The target is a SAM-dependent methyltransferase TRM5/TYW2-type domain-containing protein from unclassified Candidatus Bathyarchaeota.

Target sequence: MQENVRLNRVYGKVIPILGDAKDVIEKRLCHVADRVLMPLPEKAFEYLPYALLTLKKAGGWIHYYDFEHAKKNENPIEKVKLKVAEKLGSLGTAFEIPYGSVVRTTGPNWYQIVLDIKTKF

Starting nanobody, numbered sequentially along the chain: QVQLVESGGGLVQAGASLRLSCAASGSIGNPLDYYMGWYRQAPGKQRELVAAIAAVYDITNYADSVKGRFTISRDRAKNMVYLQMNSLKPEDTAVYYCNFQEWIGEKKYDSWGQGTQVTVSS

The two are predicted to dock like this:
């Protein structure tokens, strides 16, 4: 508890996107966050435009979780990076993805992936 | 399922200005989930990007041949995009197409208008 409060103060304002938040973000949370957490893999790709809207205009970080299928000859981290990069590019933001990893396996050939996305508007 | 209606084309002399408009209607999602742009196609040439405006922050991208002369803008509330074309040249003669792109799930979908003719005479 106390460690998380201190980390939040160091990293600035952190906004978690936890579902049915599109209207609230558009009306009340525009450009307020230094970091956006997207901890629900099933919502993360859909909410990427809303994560961008929530970040301050100078930019910030998106911590993006997803599920991905990958065969033996495929890299699940790279598959997620490619689809996320395509969408972020079409949304018109400058970004980089300096870090990605497998959090866990969730079934045969299924992976939970995390990406750390750094944006600059 | 998205319908695009372009307007504002015509025949003008070199040096003149035109303003193109494009209205999107139909089953349209949140304005943050799509973008609009303009492409053009001259006779015997491939369709090329003229200008695009991004979904979230209205960041613009222009073809080199039109930079400084053309300006793209949008009205998010009306799902409209505009192309102000100044200092028109005969080389700008083409059919201009409005483009609408949206994400449905993990797929990107393109919609195109029927086009509007711009003819620039010397």
């Amino acid at each position: 508890m106390q460690e998380n409060v201190r980390l939040n103060r160091v990293y600035g304002k952190v906004i978690p996107i936890l579902g049915d938040a599109k209207d609230v973000i558009e009306k009340r949370l525009c450009h307020v966050a230094d970091r956006v957490l997207m901890p629900l893999p099933e919502k993360a790709f859909e909410y990427l435009p809303y994560a961008l809207l929530t970040l301050k205009k100078a930019g910030g970080w998106i911590h993006y979780y997803d599920f991905e299928h990958a065969k033996k000859n495929e890299n699940p981290i790279e598959k997620v990076k490619l689809k996320v990069a395509e969408k972020l590019g079409s949304l018109g933001t400058a970004f980089e993805i300096p870090y990605g990893s497998v959090v866990r396996t969730t079934g045969p050939n299924w992976y939970q992936i995390v990406l750390d996305i750094k944006t600059k508007f | 399922q998205v319908q695009l209606v372009e307007s504002g084309g015509g025949l003008v002399q070199a040096g003149a200005s035109l303003r193109l408009s494009c209205a999107a209607s139909g089953s349209i999602g949140n304005p943050l989930d799509y973008y609009m742009g303009w492409y053009r196609q001259a006779p015997g040439k491939q369709r090329e990007l003229v200008a695009a405006i991004a979904a979230v922050y209205d960041i613009t991208n222009y073809a080199d041949s039109v930079k400084g002369r053309f300006t793209i803008s949008r009205d998010r509330a009306k799902n409209m995009v505009y192309l102000q074309m100044n200092s028109l040249k005969p080389e700008d003669t083409a059919v201009y197409y409005c483009n609408f792109q949206e994400w449905i799930g993990e797929k990107k979908y393109d919609s195109w208008g029927q086009g509007t003719q711009v003819t620039v005479s010397s």

All structures and binding effects described here were computed, and confirming them would take experiments.

## Variant 1: V56S+I59Y

V56S+I59Y likely made the nanobody a looser binder than the starting design, which remained the running best. In the binder's CDR2, Val56 had rested against the target's Pro49 and Leu52, while Ile59 had only grazed its Gly92. The variant could not be placed reliably, so its contacts were unknown. Either a polar serine on a hydrophobic patch or the bulkier tyrosine could have been responsible.

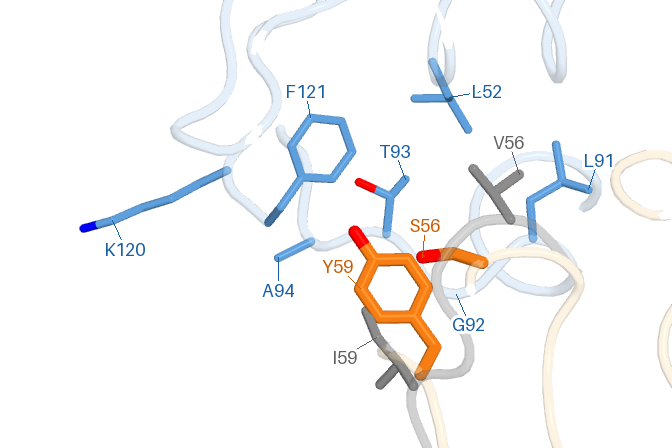
V56S+I59Y laid onto the earlier design's pose near target Leu52, Gly92 and Phe121, with old side chains gray, new ones orange and target residues blue. Here and below, any dashes link polar atoms that lie close in one sampled model; the text goes by what most predictions agree on, which may be fewer bonds.

## Variant 2: Y35R+Y57R

The Y35R+Y57R variant's predicted affinity rose far above the running best, and both substitutions were carried forward. In CDR1, Tyr35 had hardly reached the target's Ser90, whereas Arg35 hydrogen-bonded to its backbone.

In CDR2, Tyr57 had lain against the target's His31 and Phe121 and hydrogen-bonded to the Leu52 backbone. Arg57 kept those contacts, touched Leu53, and added hydrogen bonds to His31 and the backbone of Leu55, Lys56 and Lys57. Arginine's spread of hydrogen-bond donors suits exposed backbone carbonyls, even beside lysines. The binder's Asp33 also settled against target Pro49. This variant alone could not divide the credit between the arginines.

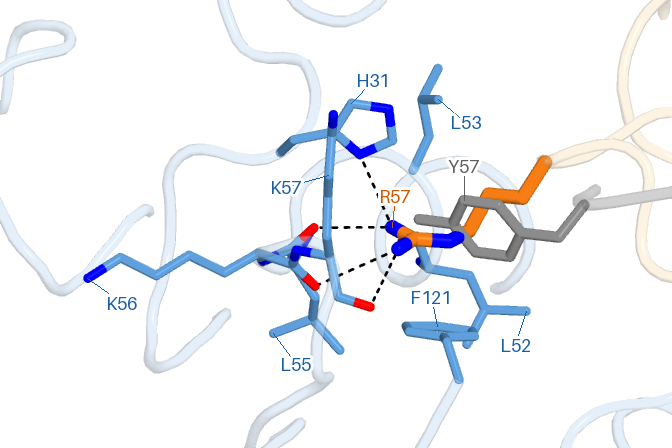
Y57R beside target His31, Leu52, Leu55, Lys56, Lys57 and Phe121.

## Variant 3: N30A+E106R

With N30A+E106R applied, predicted binding stayed about flat, and neither substitution was kept. In CDR1, Asn30 had touched and hydrogen-bonded to the target's Tyr50, while Ala30 found no lasting partner. In CDR3, Glu106 had formed a salt bridge with target Lys83 but sat near the like-charged Asp66. Arg106 reversed that arrangement, pairing with Asp66 and lying near Lys83, and still leaned on target Phe45. The reversal may have been an even trade, though the two substitutions could also have offset each other.

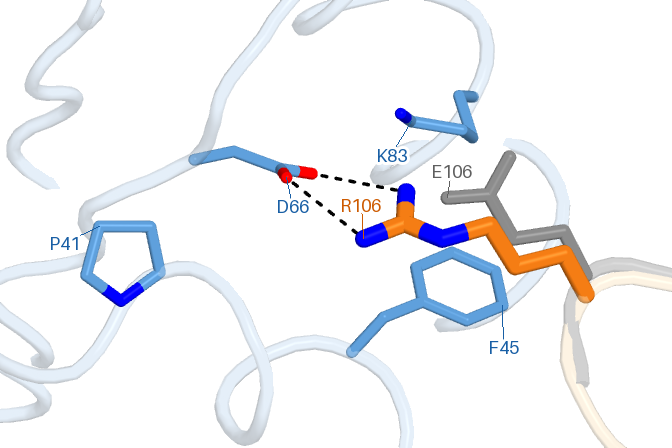
E106R with target Phe45, Asp66 and Lys83.

## Variant 4: N61I

The modelled interaction of the N61I variant gained strength over the running best, so Ile61 was adopted. Asn61, in CDR2, had only brushed the target's Gly92, and isoleucine sat properly against it. Glycine leaves its backbone uncovered, and a nonpolar side chain can probably cover that surface without the cost of taking a polar amide out of water.

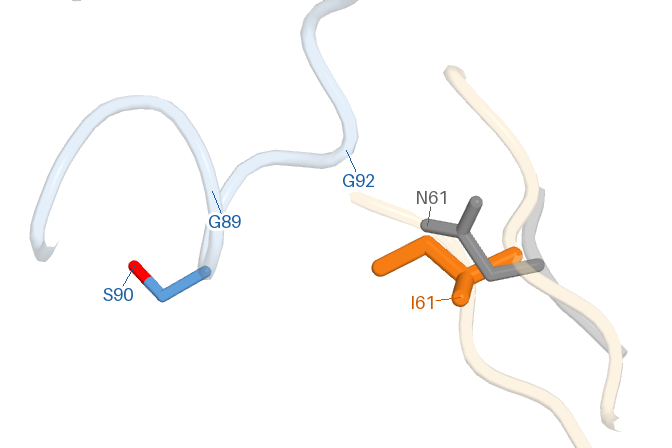
N61I near target Gly89, Ser90 and Gly92.

## Variant 5: R35H+R57Q

The binder bearing R35H+R57Q was predicted to underperform the running best by a wide margin and was dropped. It gave up both Arg35, bonded to the target's Ser90 backbone, and Arg57, bonded to the target's His31 and nearby backbone. No dependable pose emerged. Histidine and glutamine can donate hydrogen bonds, but they are shorter and usually uncharged, so one or both may have been a poor stand-in.

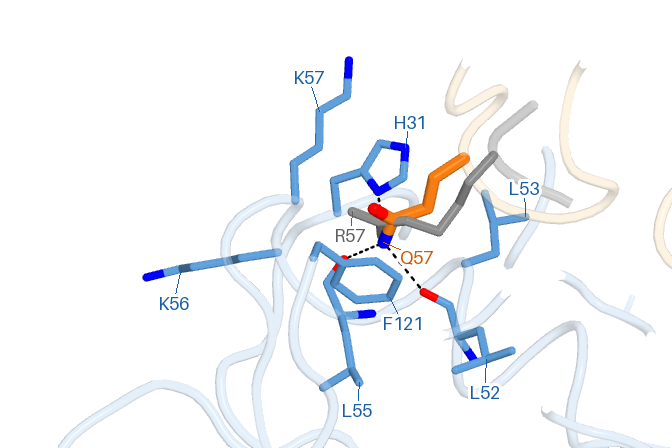
R57Q with target His31, Leu52, Leu55, Lys56, Lys57 and Phe121.

## Variant 6: D33I

D33I likely made the nanobody a much looser binder than the running best. Asp33, in CDR1, had rested on the target's Pro49 and formed a salt bridge with its Lys87. Isoleucine kept Pro49 and reached Tyr50, but could not pair with the lysine.

Nearby, the binder's Asn30 and Leu32 traded their packing on target Tyr50 for contacts with Glu26, and its Arg57 slipped off Leu53. Extra hydrophobic contact apparently could not repay the lost charge pair and these shifts, so Asp33 stayed.

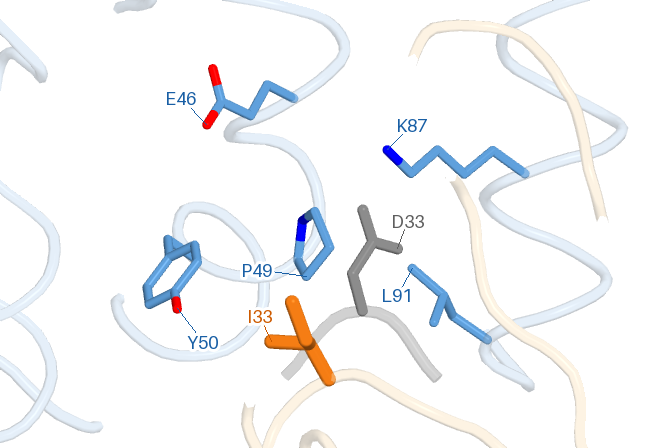
D33I among target Pro49, Tyr50 and Lys87.

## Variant 7: Y34V+R57W

The Y34V+R57W variant's affinity probably sank far below the running best, and it was set aside. Tyr34, in CDR1, had skimmed the target's Leu91, and Val34 made no persistent contact. Trp57 lay across the same target site as arginine, but of the hydrogen bonds it kept only the one to the Leu52 backbone. The binder's Val56 also lost touch with target Leu53 and Leu91. Bulk seemed a poor replacement for hydrogen bonding, although Y34V may have shared the blame.

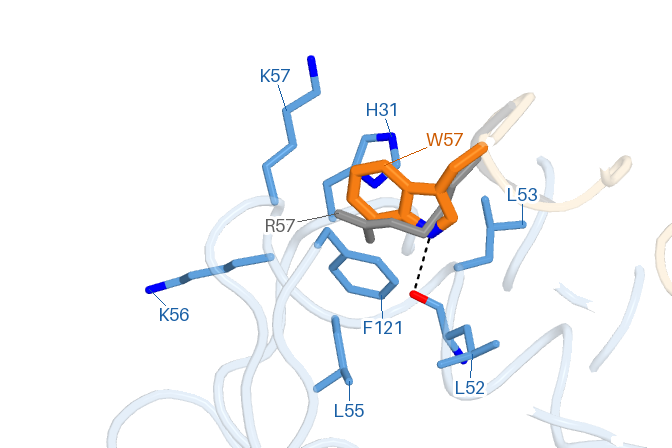
R57W against target His31, Leu52, Leu55, Lys56, Lys57 and Phe121.

## Variant 8: R57G

When R57G was applied, computed binding went down sharply, and the running best stood. Glycine held none of Arg57's contacts with the target's His31, Phe121 or the stretch from Leu52 to Lys57. The binder's Arg35 also lost its bond to target Ser90, and its Val56 left Pro49, while its Leu32 picked up Glu26. These wider changes suggested that Arg57 helped seat the whole binder, though glycine's flexibility could also have loosened CDR2.

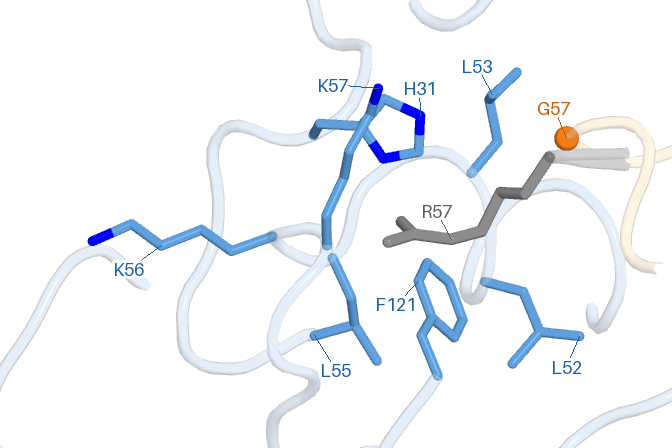
R57G with target His31, Leu52, Leu55, Lys56, Lys57 and Phe121.

## Variant 9: R35L

The predicted interaction of the R35L variant lost a great deal of strength against the running best, so Arg35 was retained. Leucine's side chain cannot donate the hydrogen bond that arginine made to the target's Ser90 backbone, and it scarcely reached that residue. With no other contact changing, the result pointed to a need for a long hydrogen-bond donor here.

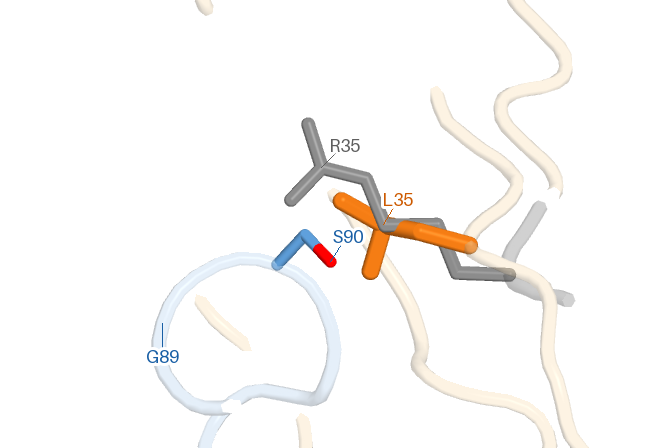
R35L near target Gly89 and Ser90.

## Variant 10: L32S

The binder bearing L32S underperformed the running best in the prediction and was not kept. Leu32, in CDR1, had nestled against the target's Tyr50 and Leu53. Serine still touched Tyr50 and gained a hydrogen bond to target Glu26, but it lost Leu53, and the binder's Asn30 stopped packing on Tyr50. The new bond, probably competing with water, seemed worth less than leucine's hydrophobic cover.

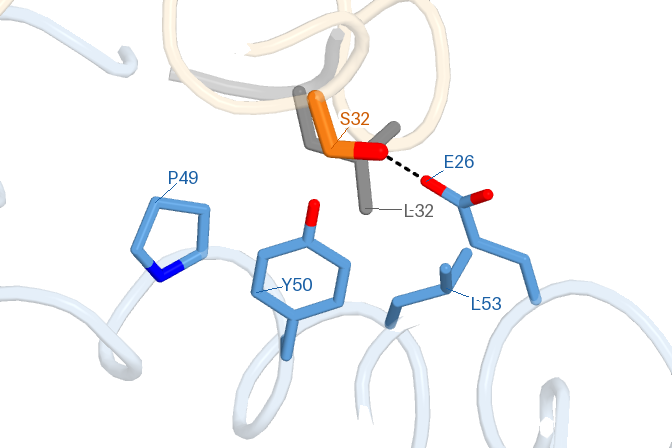
L32S among target Glu26, Tyr50 and Leu53.

## Variant 11: A54V

A54V likely made the nanobody a looser binder than the running best, so Ala54 remained. Both alanine and valine at this CDR2 position touched the target's Leu91. With valine, however, the binder's Val56 lost Leu91, its Asn30 no longer lay against target Tyr50, and its Leu32 gained Glu26. The branched side chain may have crowded a spot that alanine already filled, nudging the loops out of position.

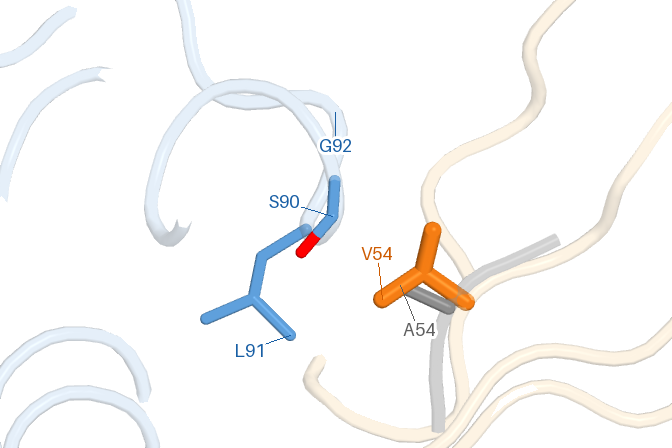
A54V beside target Ser90, Leu91 and Gly92.

## Variant 12: R57A

The R57A variant's affinity probably fell well below the running best, and the substitution was discarded. Alanine made only a glancing contact with the target's His31 and none of arginine's hydrogen bonds. The binder's Asn30 also lost its packing on target Tyr50. Because alanine lacks glycine's unusual flexibility, the missing arginine side chain was the simplest explanation for both results.

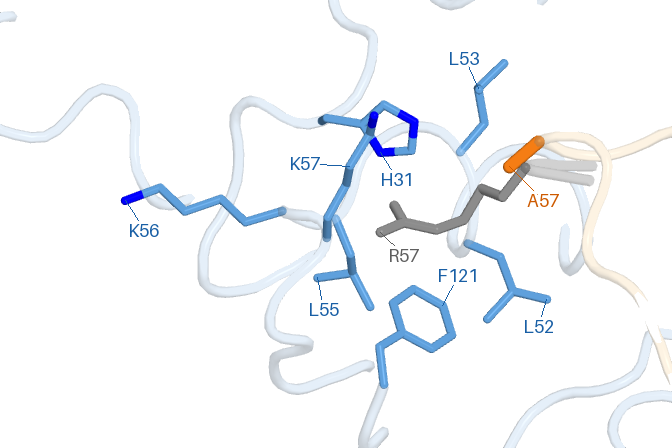
R57A with target His31, Leu52, Leu55, Lys56, Lys57 and Phe121.

## Variant 13: W103F

With W103F applied, binding was expected to stay roughly flat, and the running best kept its tryptophan. Trp103, in CDR3, had lain against the target's Phe45, Glu86 and Lys87 and hydrogen-bonded to its Ser90. Phenylalanine gave up Glu86 and that bond, but still touched Phe45, Lys87 and Ser90. Meanwhile, the binder's Gln101 formed its own hydrogen bond to Ser90. A smaller aromatic ring appeared sufficient, perhaps helped by this compensation.

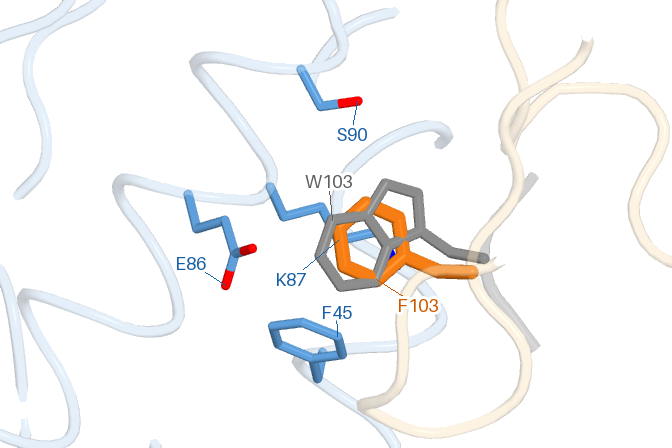
W103F against target Phe45, Glu86, Lys87 and Ser90.

## Variant 14: N30D

The N30D variant's computed interaction gained strength over the running best, and Asp30 was carried forward. Aspartate is almost the same shape as asparagine, and it preserved both the packing and the hydrogen bond with the target's Tyr50. Its negative charge added a salt bridge to target Lys22. That likely explained the gain, since it came without sacrificing an existing contact.

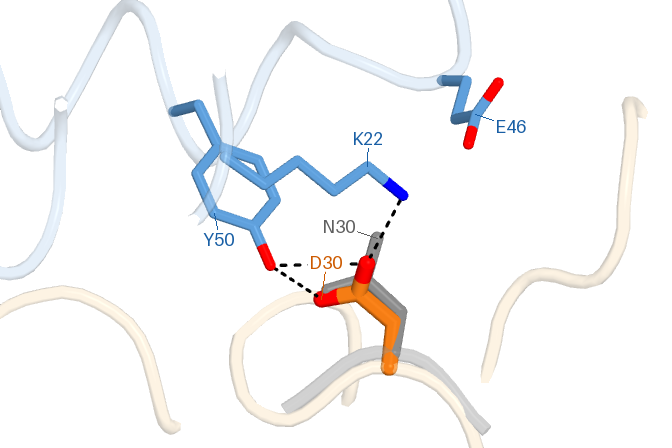
N30D near target Lys22, Glu46 and Tyr50.

## Variant 15: R35Y

The binder bearing R35Y was predicted to fall far short of the running best and was rejected. Restoring the original tyrosine kept contact with the target's Ser90 but removed the hydrogen bond to its backbone, while the binder's Leu32 gained target Glu26. Arg57 was still present, so this reversion showed that Arg35 mattered in its own right. As with leucine, the lost backbone bond was the likely cause.

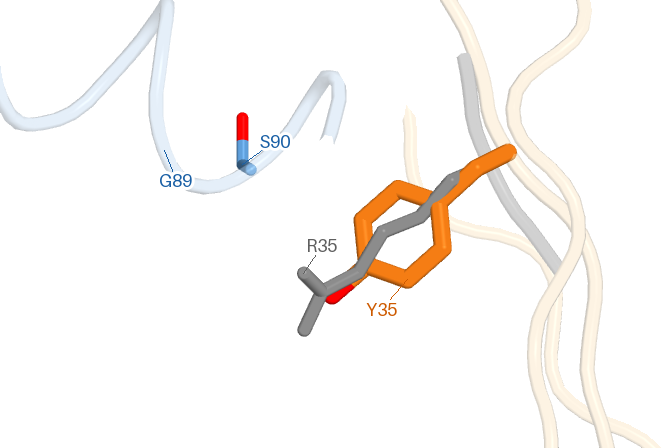
R35Y near target Gly89 and Ser90.

## Variant 16: W103Q

W103Q likely left the nanobody a looser binder than the running best, and it was not adopted. Glutamine still touched the target's Phe45 and Lys87 and hydrogen-bonded to the lysine, but lost tryptophan's contacts with Glu86 and Ser90. Since phenylalanine had been tolerated, the site seemed to prefer a broad aromatic face over a slim polar side chain.

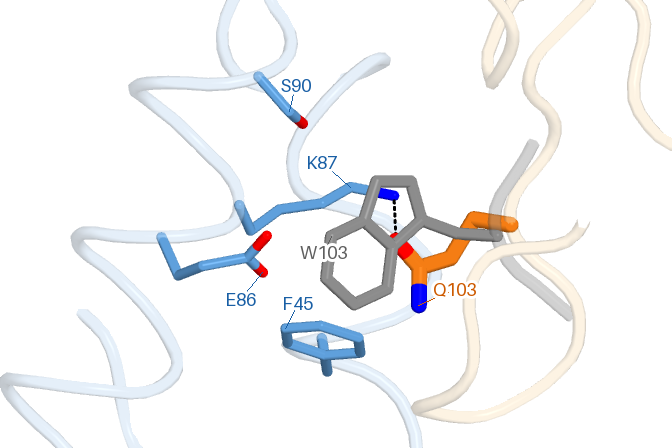
W103Q with target Phe45, Glu86, Lys87 and Ser90.

## Variant 17: D30F

The D30F variant's affinity probably dropped below the running best, so Asp30 stayed. Phenylalanine gave up the salt bridge to the target's Lys22 and the contacts with its Tyr50, and only brushed Lys22 and Glu46. A large nonpolar ring apparently had little to offer between these charged residues.

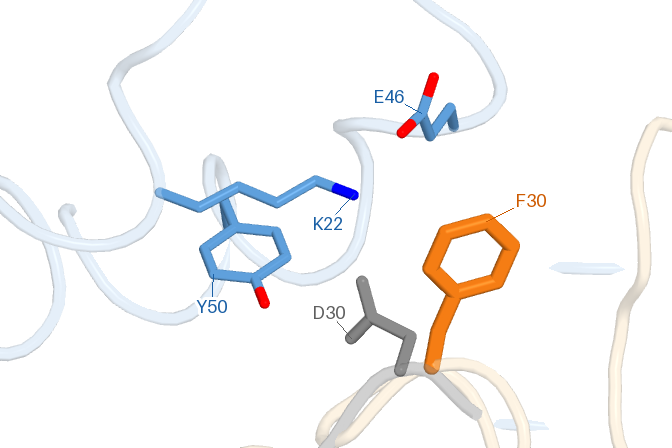
D30F near target Lys22, Glu46 and Tyr50.

## What the target wants

The best design overall was variant 14, carrying N30D+Y35R+Y57R+N61I. It had a confidently modelled interface and was predicted to bind far better than the starting nanobody.

Final sequence: QVQLVESGGGLVQAGASLRLSCAASGSIGDPLDYRMGWYRQAPGKQRELVAAIAAVRDITIYADSVKGRFTISRDRAKNMVYLQMNSLKPEDTAVYYCNFQEWIGEKKYDSWGQGTQVTVSS

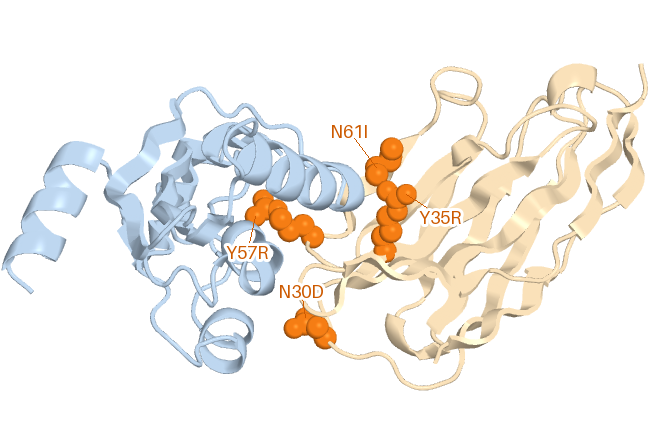
The final complex, with the target pale blue, the binder pale orange and side chains that differ from the start as orange spheres.

Above all, the predictions favored arginine at binder positions 35 and 57. Arg35 hydrogen-bonded to the target's Ser90 backbone, and Arg57 to its His31 and the backbone of Leu52, Leu55, Lys56 and Lys57. Every variant that removed either arginine fared much worse. The predictions also favored aspartate at binder positions 30 and 33, paired with the target's Lys22 and Lys87.

Around these polar anchors, the models preferred well-fitted nonpolar side chains: Leu32 on the target's Tyr50 and Leu53, a small Ala54 on its Leu91, Ile61 on its Gly92, and tryptophan or phenylalanine at position 103 on its Phe45 and Lys87. The binder's Val56 and Ile59 added hydrophobic contact, and its Glu106 and Lys108 paired with target Lys83 and Glu86, but none of these was tested alone.

The changes to avoid, according to the predictions, were replacing either arginine, trading either aspartate for a hydrophobic residue, enlarging position 54, and putting smaller polar side chains at positions 32 or 103.